Fitting a nanobody to the Pal lipoprotein

A surface that mixes charged and oily side chains poses a chemical problem: a binder must cover the hydrocarbon while compensating every polar group it takes away from water. Here that surface belonged to the peptidoglycan-associated lipoprotein Pal from a Nitrospirota bacterium. All structures and binding effects were predicted by computer, and none was measured.

Target sequence: MKAEEPVMAKAEPKKVETIPVKEITEAKSSQFGNIHFDFDKYTIREDAKPTLKSIADWLIKNRDAKMILEGHCDDRGTNEYNLALGEKRAKSARDYIVSAGVTKNRLDTISYGEEKPLCKEQTEDCYQKNRRVEFVSGKAGK

Starting nanobody: DVQLQASGGGSVQAGGSLRLSCVASQNISDLDNPGWYRQVPGSQRERVALILNFASLFAGSVEGRFTISRDNAKNSIYLQMNNLKPEDSAVYYCRATGDSDYWGQGTQVTVSS

Predicted structure:
């Protein structure tokens, strides 16, 4: 009797994923406030840590909740550079929240680069307001 | 280094459909936020569609007409564009992130009235 080679059952149910659009209600970001960054940096500042810890605690207590982290920049640099910098800022915030005990798949990052400014003045006060991560919370449905 | 190659663009009349493909040189499942952007000359790139962990995100102007999908076995993402309008005409770029941002070379979509 010839031994058959083992045939691993292959999961074929979904080679193509379609995920429902707009499962997360926007405009819920103000609940936790924004965190801010220094010029050309994506390192988490000390003053951001209480906010990130609060978000992590909330997500742990509210296991159905999910969070989108939206990275932003001031308008100095190219659009493409700032798109990448905003992504790094959002990922830095995500990694902090993950280190505080939240499962990574409950967090998504997106970058707006310089495309969604809160103010347009060419002043440091305005630049600082724009160098931020915003937090949009939600869950399936409303 | 990851390379993305976009294809599937072309000319089509309004109301028509196109399917864009983007093939990655590495496992697309190891990359974050695979998706599509578009650019009209003289404008900044606009996010069109993104695959997230728990959702897909679409620009409001394409919602309900476009769908995005991923085939991990083929290292590919797709943008199905239905009911195309002249304002959808643009160069479409696929993007994903990992250690850095990776962009495809773009594929032209032209929708005529």

Residues are numbered sequentially along each chain, without an antibody numbering scheme. Each design was made from, and compared with, the best so far, called the parent sequence.

1. The first design combined p.Asn33Ser in CDR1 with p.Ala55Arg in CDR2. Asn33 had hydrogen-bonded to Pal's Glu87 and Thr109, while Ala55 only grazed Pal's Ile19. As a result of the pair, predicted affinity increased, and both were kept. The nanobody shifted: Ser33 still bonded to Glu87 and the Thr109 backbone, Arg55 lay against Pal's Ile68, and the binder's Asp32 gained salt bridges to Arg94 and Lys104. Either mutation could have been responsible.

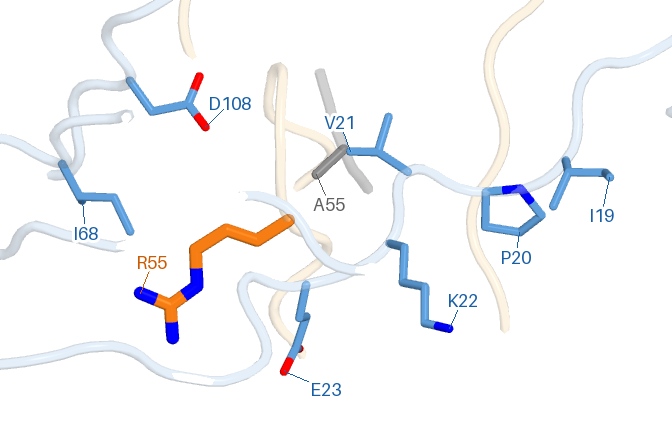
Close-up of p.Ala55Arg near Pal's Ile19, Val21 and Ile68, with the old side chain gray, the new one orange and target residues blue. In every panel, a dashed line is a polar contact in that particular model; a bond that most other predictions lack is treated as absent in the text.

2. In CDR2, p.Asn53Arg replaced a residue that rested on Pal's Asp108 and hydrogen-bonded to it. The variant's predicted affinity was maintained, so the parent sequence stood. Arg53 formed a salt bridge with Asp108 but approached Pal's positively charged Lys104, which lost its bridge to the binder's Asp32. Gain and loss may have cancelled.

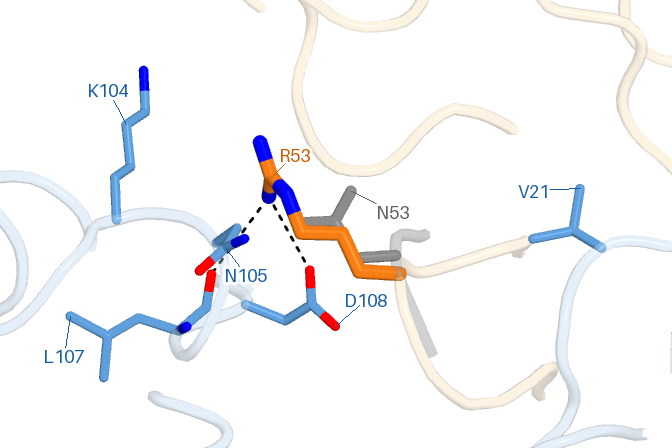
The p.Asn53Arg mutation with Pal's Lys104, Asn105, Leu107 and Asp108.

3. The mutation p.Ser56Ile altered a CDR2 residue that scarcely reached Pal's Val21 and Glu23. Modelled binding surpassed that of the parent sequence, and Ile56 was carried forward. It packed against Val21 and bonded through its backbone to Glu23, while the binder's Arg47 settled on Pal's Tyr112. Covering a valine with hydrocarbon probably helped.

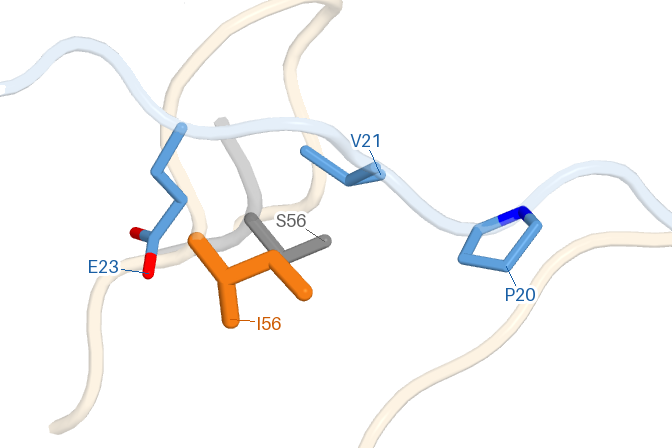
The p.Ser56Ile mutation beside Pal's Pro20, Val21 and Glu23.

4. Next came p.Phe54Leu in CDR2. Phe54 had touched Pal's Ile24, Lys66 and the stretch from Asn105 to Asp108, also pairing backbones with Ile24. The prediction for this design was that binding went down, and it was dropped. Leu54 retained only Lys66 and Asp108, the pose moved, and a salt bridge between the binder's Arg55 and Pal's Glu70 broke. Leucine apparently covered this patch less well than the broad ring.

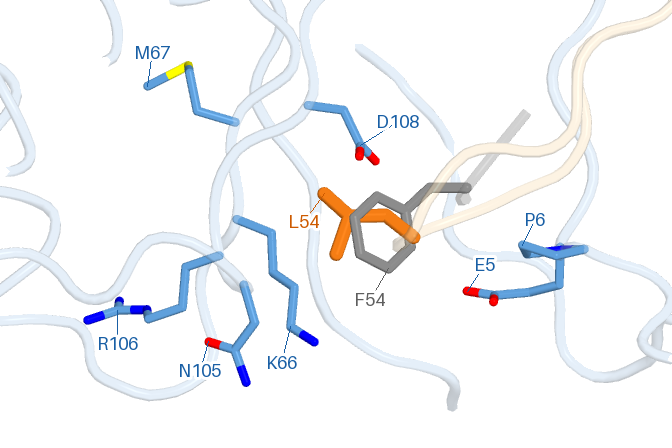
The p.Phe54Leu mutation with Pal's Lys66, Asn105, Arg106 and Asp108.

5. In CDR1, p.Ser29Asp changed a residue with no lasting target contact. With this mutation, computed affinity held, and the parent sequence stayed. Asp29 also found no partner, which probably explained the tolerance. Elsewhere, the binder's Arg45 gained a salt bridge to Pal's Glu80 and Arg47 left Tyr112.

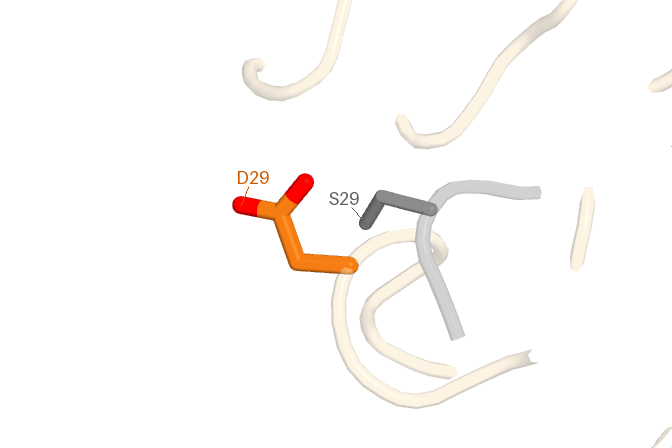
The p.Ser29Asp mutation, with no target residue near enough to draw.

6. The mutation p.Phe54Lys replaced the ring lying among Pal's Ile24, Lys66, Arg106 and their neighbours. The variant's predicted affinity decreased sharply, and it was discarded. No reliable docking arrangement emerged. Lysine would plausibly have lost the ring's packing while bringing positive charge toward basic target residues.

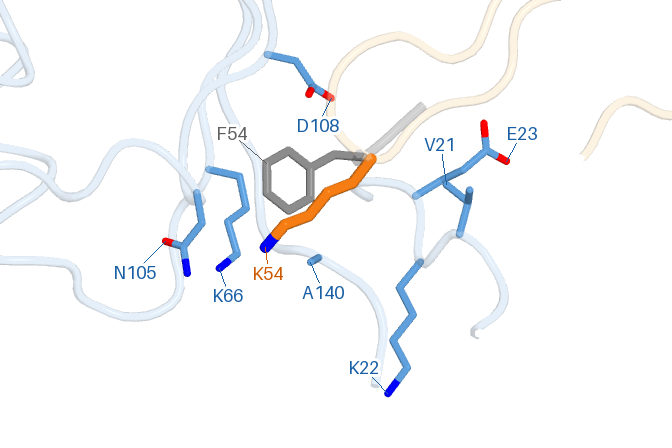
The p.Phe54Lys variant laid onto the parent pose, near Pal's Lys66, Asn105 and Asp108.

7. The p.Asn53Arg mutation returned, now alongside Ile56, again replacing an asparagine bonded to Pal's Asp108. Predicted binding surpassed that of the parent sequence, and Arg53 was adopted. It formed the Asp108 salt bridge and bonded to Pal's Leu107 backbone, this time without crowding Lys104. The contrast with design 2 suggested that a charge pair's value depended on its surroundings.

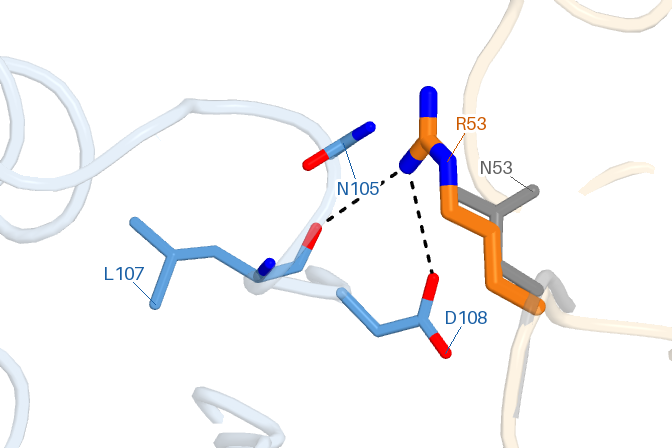
The p.Asn53Arg mutation with Pal's Asn105, Leu107 and Asp108.

8. In CDR3, p.Thr97Asn accompanied p.Gly98Asp. Thr97 had packed on Pal's Glu87 and hydrogen-bonded to both Glu87 and Lys91, while the Gly98 backbone bonded to Lys91. The computed verdict was that binding went down, so neither was kept. Asn97 lost the Glu87 bond, and Asp98 hardly met Lys91 despite its opposite charge. The binder's Tyr37 and Gln44 also released Pal's Leu83 and Asn79, suggesting a wider loosening along that helix.

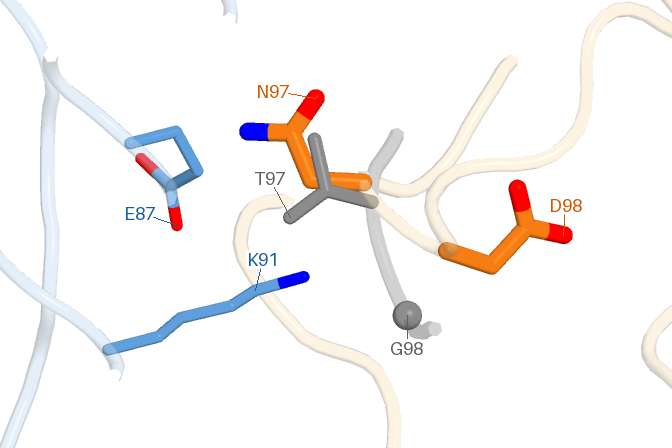
The p.Thr97Asn and p.Gly98Asp mutations facing Pal's Glu87 and Lys91.

9. This design paired p.Gly98Asp with p.Ser100Gly in CDR3. Gly98 had bonded to Pal's Lys91, whereas Ser100 had no steady partner. As a result of these mutations, predicted affinity decreased, and both were dropped. Asp98 kept the backbone bond but formed no salt bridge, Gly100 just brushed Lys91, and the binder's Asp101 left Pal's Ala84. Altered loop flexibility might have contributed, though neither mutation was tested alone.

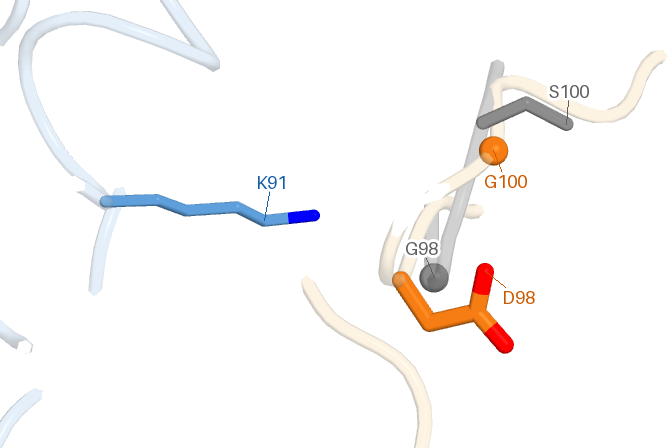
The p.Gly98Asp and p.Ser100Gly mutations near Pal's Lys91.

10. Here p.Asp32Met in CDR1 joined p.Arg55Lys in CDR2. Asp32 had formed salt bridges with Pal's Lys91 and Arg94, though close to the like-charged Glu87; Arg55 had packed on Ile68 and paired with Glu70. The variant's modelled affinity decreased steeply, and it was rejected. The complex could not be placed with confidence. Methionine cannot form salt bridges, and lysine lacks arginine's reach, so either might have mattered.

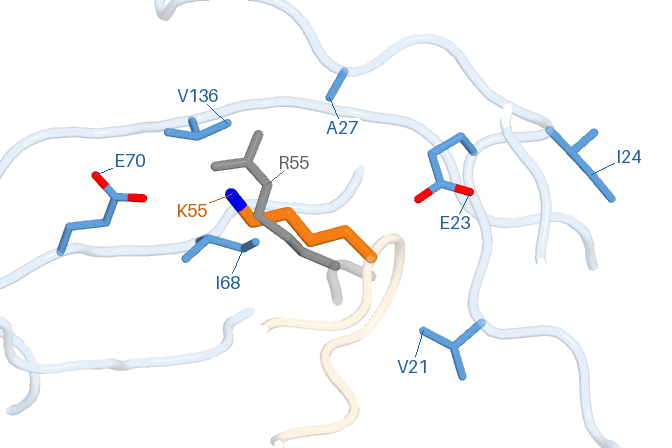
The p.Arg55Lys mutation with Pal's Ile24, Ile68, Glu70 and Val136.

11. On its own, p.Thr97Asn replaced the threonine bonded to Pal's Glu87 and Lys91. Predicted binding trailed that of the parent sequence, which was retained. Asn97 still touched Glu87 but hydrogen-bonded only to Lys91, and the binder's Asp32 and Asp101 lost packing contacts. Threonine's geometry seemed better suited to serving both partners, which could also account for design 8.

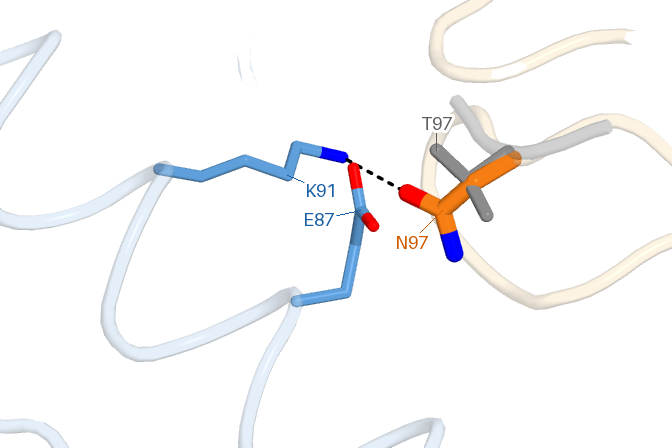
The p.Thr97Asn mutation beside Pal's Glu87 and Lys91.

12. In CDR2, p.Leu50Ile was combined with p.Phe54Leu. Leu50 had rested on Pal's Ile110, and Phe54 on Ile24, Lys66 and Arg106 through Asp108. The prediction was that binding stayed flat, and the parent sequence remained. Ile50 kept Ile110, while in a shifted pose Leu54 met Pal's Lys66, Met67, Ile68 and Gly138. This alternative packing may have offset the loss seen in design 4, but Ile50 and Arg53 were both new since then, so the cause was unclear.

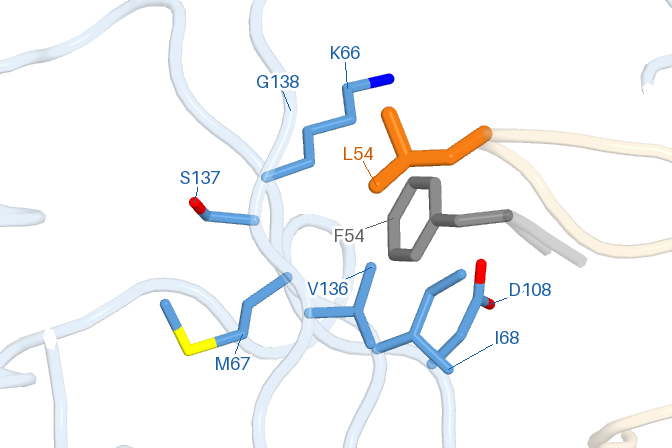
The p.Phe54Leu mutation with Pal's Lys66, Met67, Ile68 and Gly138.

13. This design carried p.Arg55Gly and p.Thr97Asn. Arg55 had engaged Pal's Ile68 and Glu70, and Thr97 had engaged Glu87 and Lys91. As a result of the two, computed affinity decreased greatly, and they were discarded. Modelling yielded no dependable complex. Because p.Thr97Asn alone had cost less, removing the arginine's packing and charge probably added to the damage.

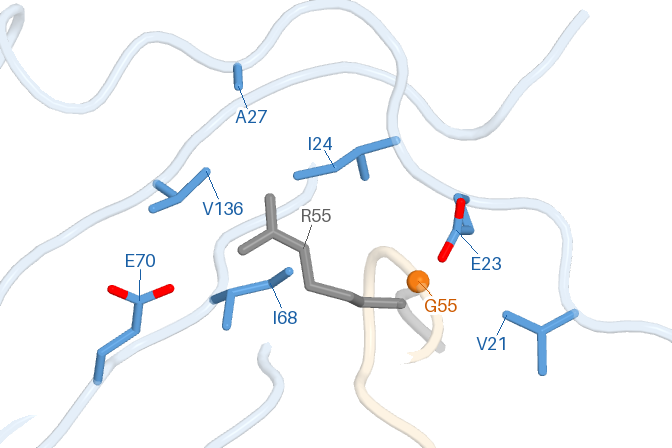
The p.Arg55Gly variant laid onto the parent pose, near Pal's Ile68, Glu70 and Val136.

14. In CDR2, p.Ile56Leu swapped one isomer for another at a residue touching Pal's Val21 and bonding to Glu23. The variant's predicted affinity decreased, so isoleucine stayed. Leu56 preserved both contacts, but the pose moved, separating the binder's Ile51 from Val21 and Arg55 from Glu70. Branching next to the backbone may have helped hold the loop in position.

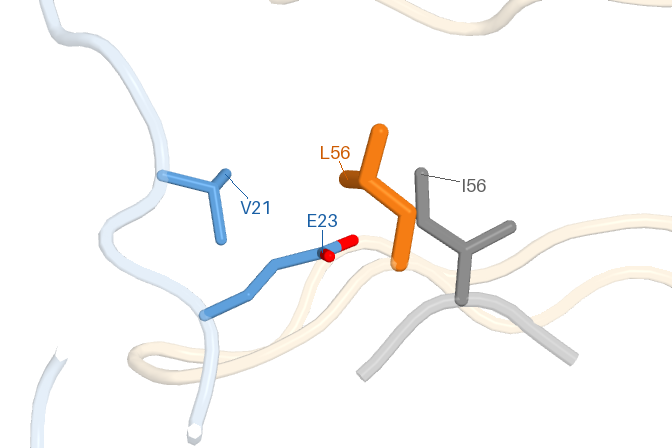
The p.Ile56Leu mutation beside Pal's Val21 and Glu23.

15. The mutation p.Phe54Arg replaced the CDR2 ring packed against Pal's Ile24, Lys66 and Arg106 through Asp108. Modelled binding trailed that of the parent sequence by a wide margin, and the design was dropped. No trustworthy pose was found. As with lysine, a positive side chain was probably unwelcome beside Lys66 and Arg106.

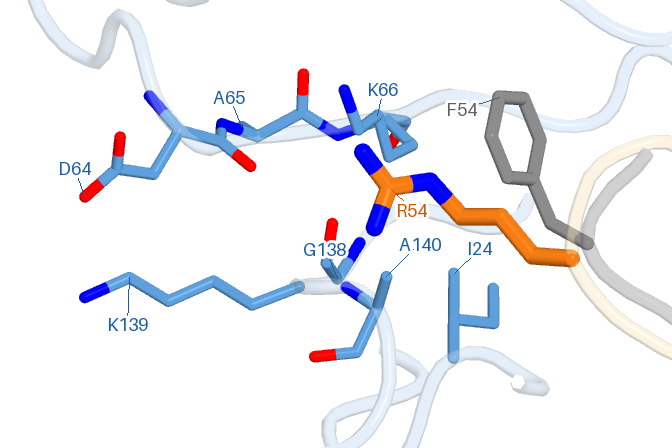
The p.Phe54Arg variant laid onto the parent pose, near Pal's Ile24, Lys66 and Lys139.

The best overall was design 7, carrying p.Asn33Ser, p.Asn53Arg, p.Ala55Arg and p.Ser56Ile. It was predicted to bind far better than the starting nanobody, although its modelled interface was only moderately certain.

Final nanobody: DVQLQASGGGSVQAGGSLRLSCVASQNISDLDSPGWYRQVPGSQRERVALILRFRILFAGSVEGRFTISRDNAKNSIYLQMNNLKPEDSAVYYCRATGDSDYWGQGTQVTVSS

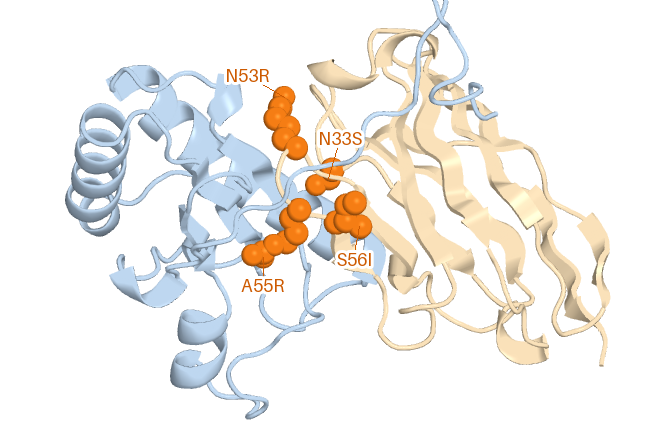
The whole final complex, with Pal pale blue, the nanobody pale orange and side chains that differ from the start as orange spheres.

Against this target, the predictions favored a CDR2 that alternated charge with hydrocarbon: Arg53 for Pal's Asp108, Phe54 for the patch around Ile24 and Lys66, Arg55 for Ile68 and Glu70, and Ile56 for Val21. Along Pal's helix, they favored retaining acidic Asp32 for Lys91 and Arg94, small polar Thr97 for Glu87 and Lys91, and Gly98 beside it. The binder's Tyr37 and Trp103 covered Pal's Leu83, but were never varied.

The predictions argued most clearly against positive charge at binder position 54, and also against leucine at 56 and asparagine at 97; leucine at 54 broke even at best. Designs that replaced Asp32, Arg55 or Gly98 were all predicted to bind worse, although each carried a second mutation that could have shared the blame.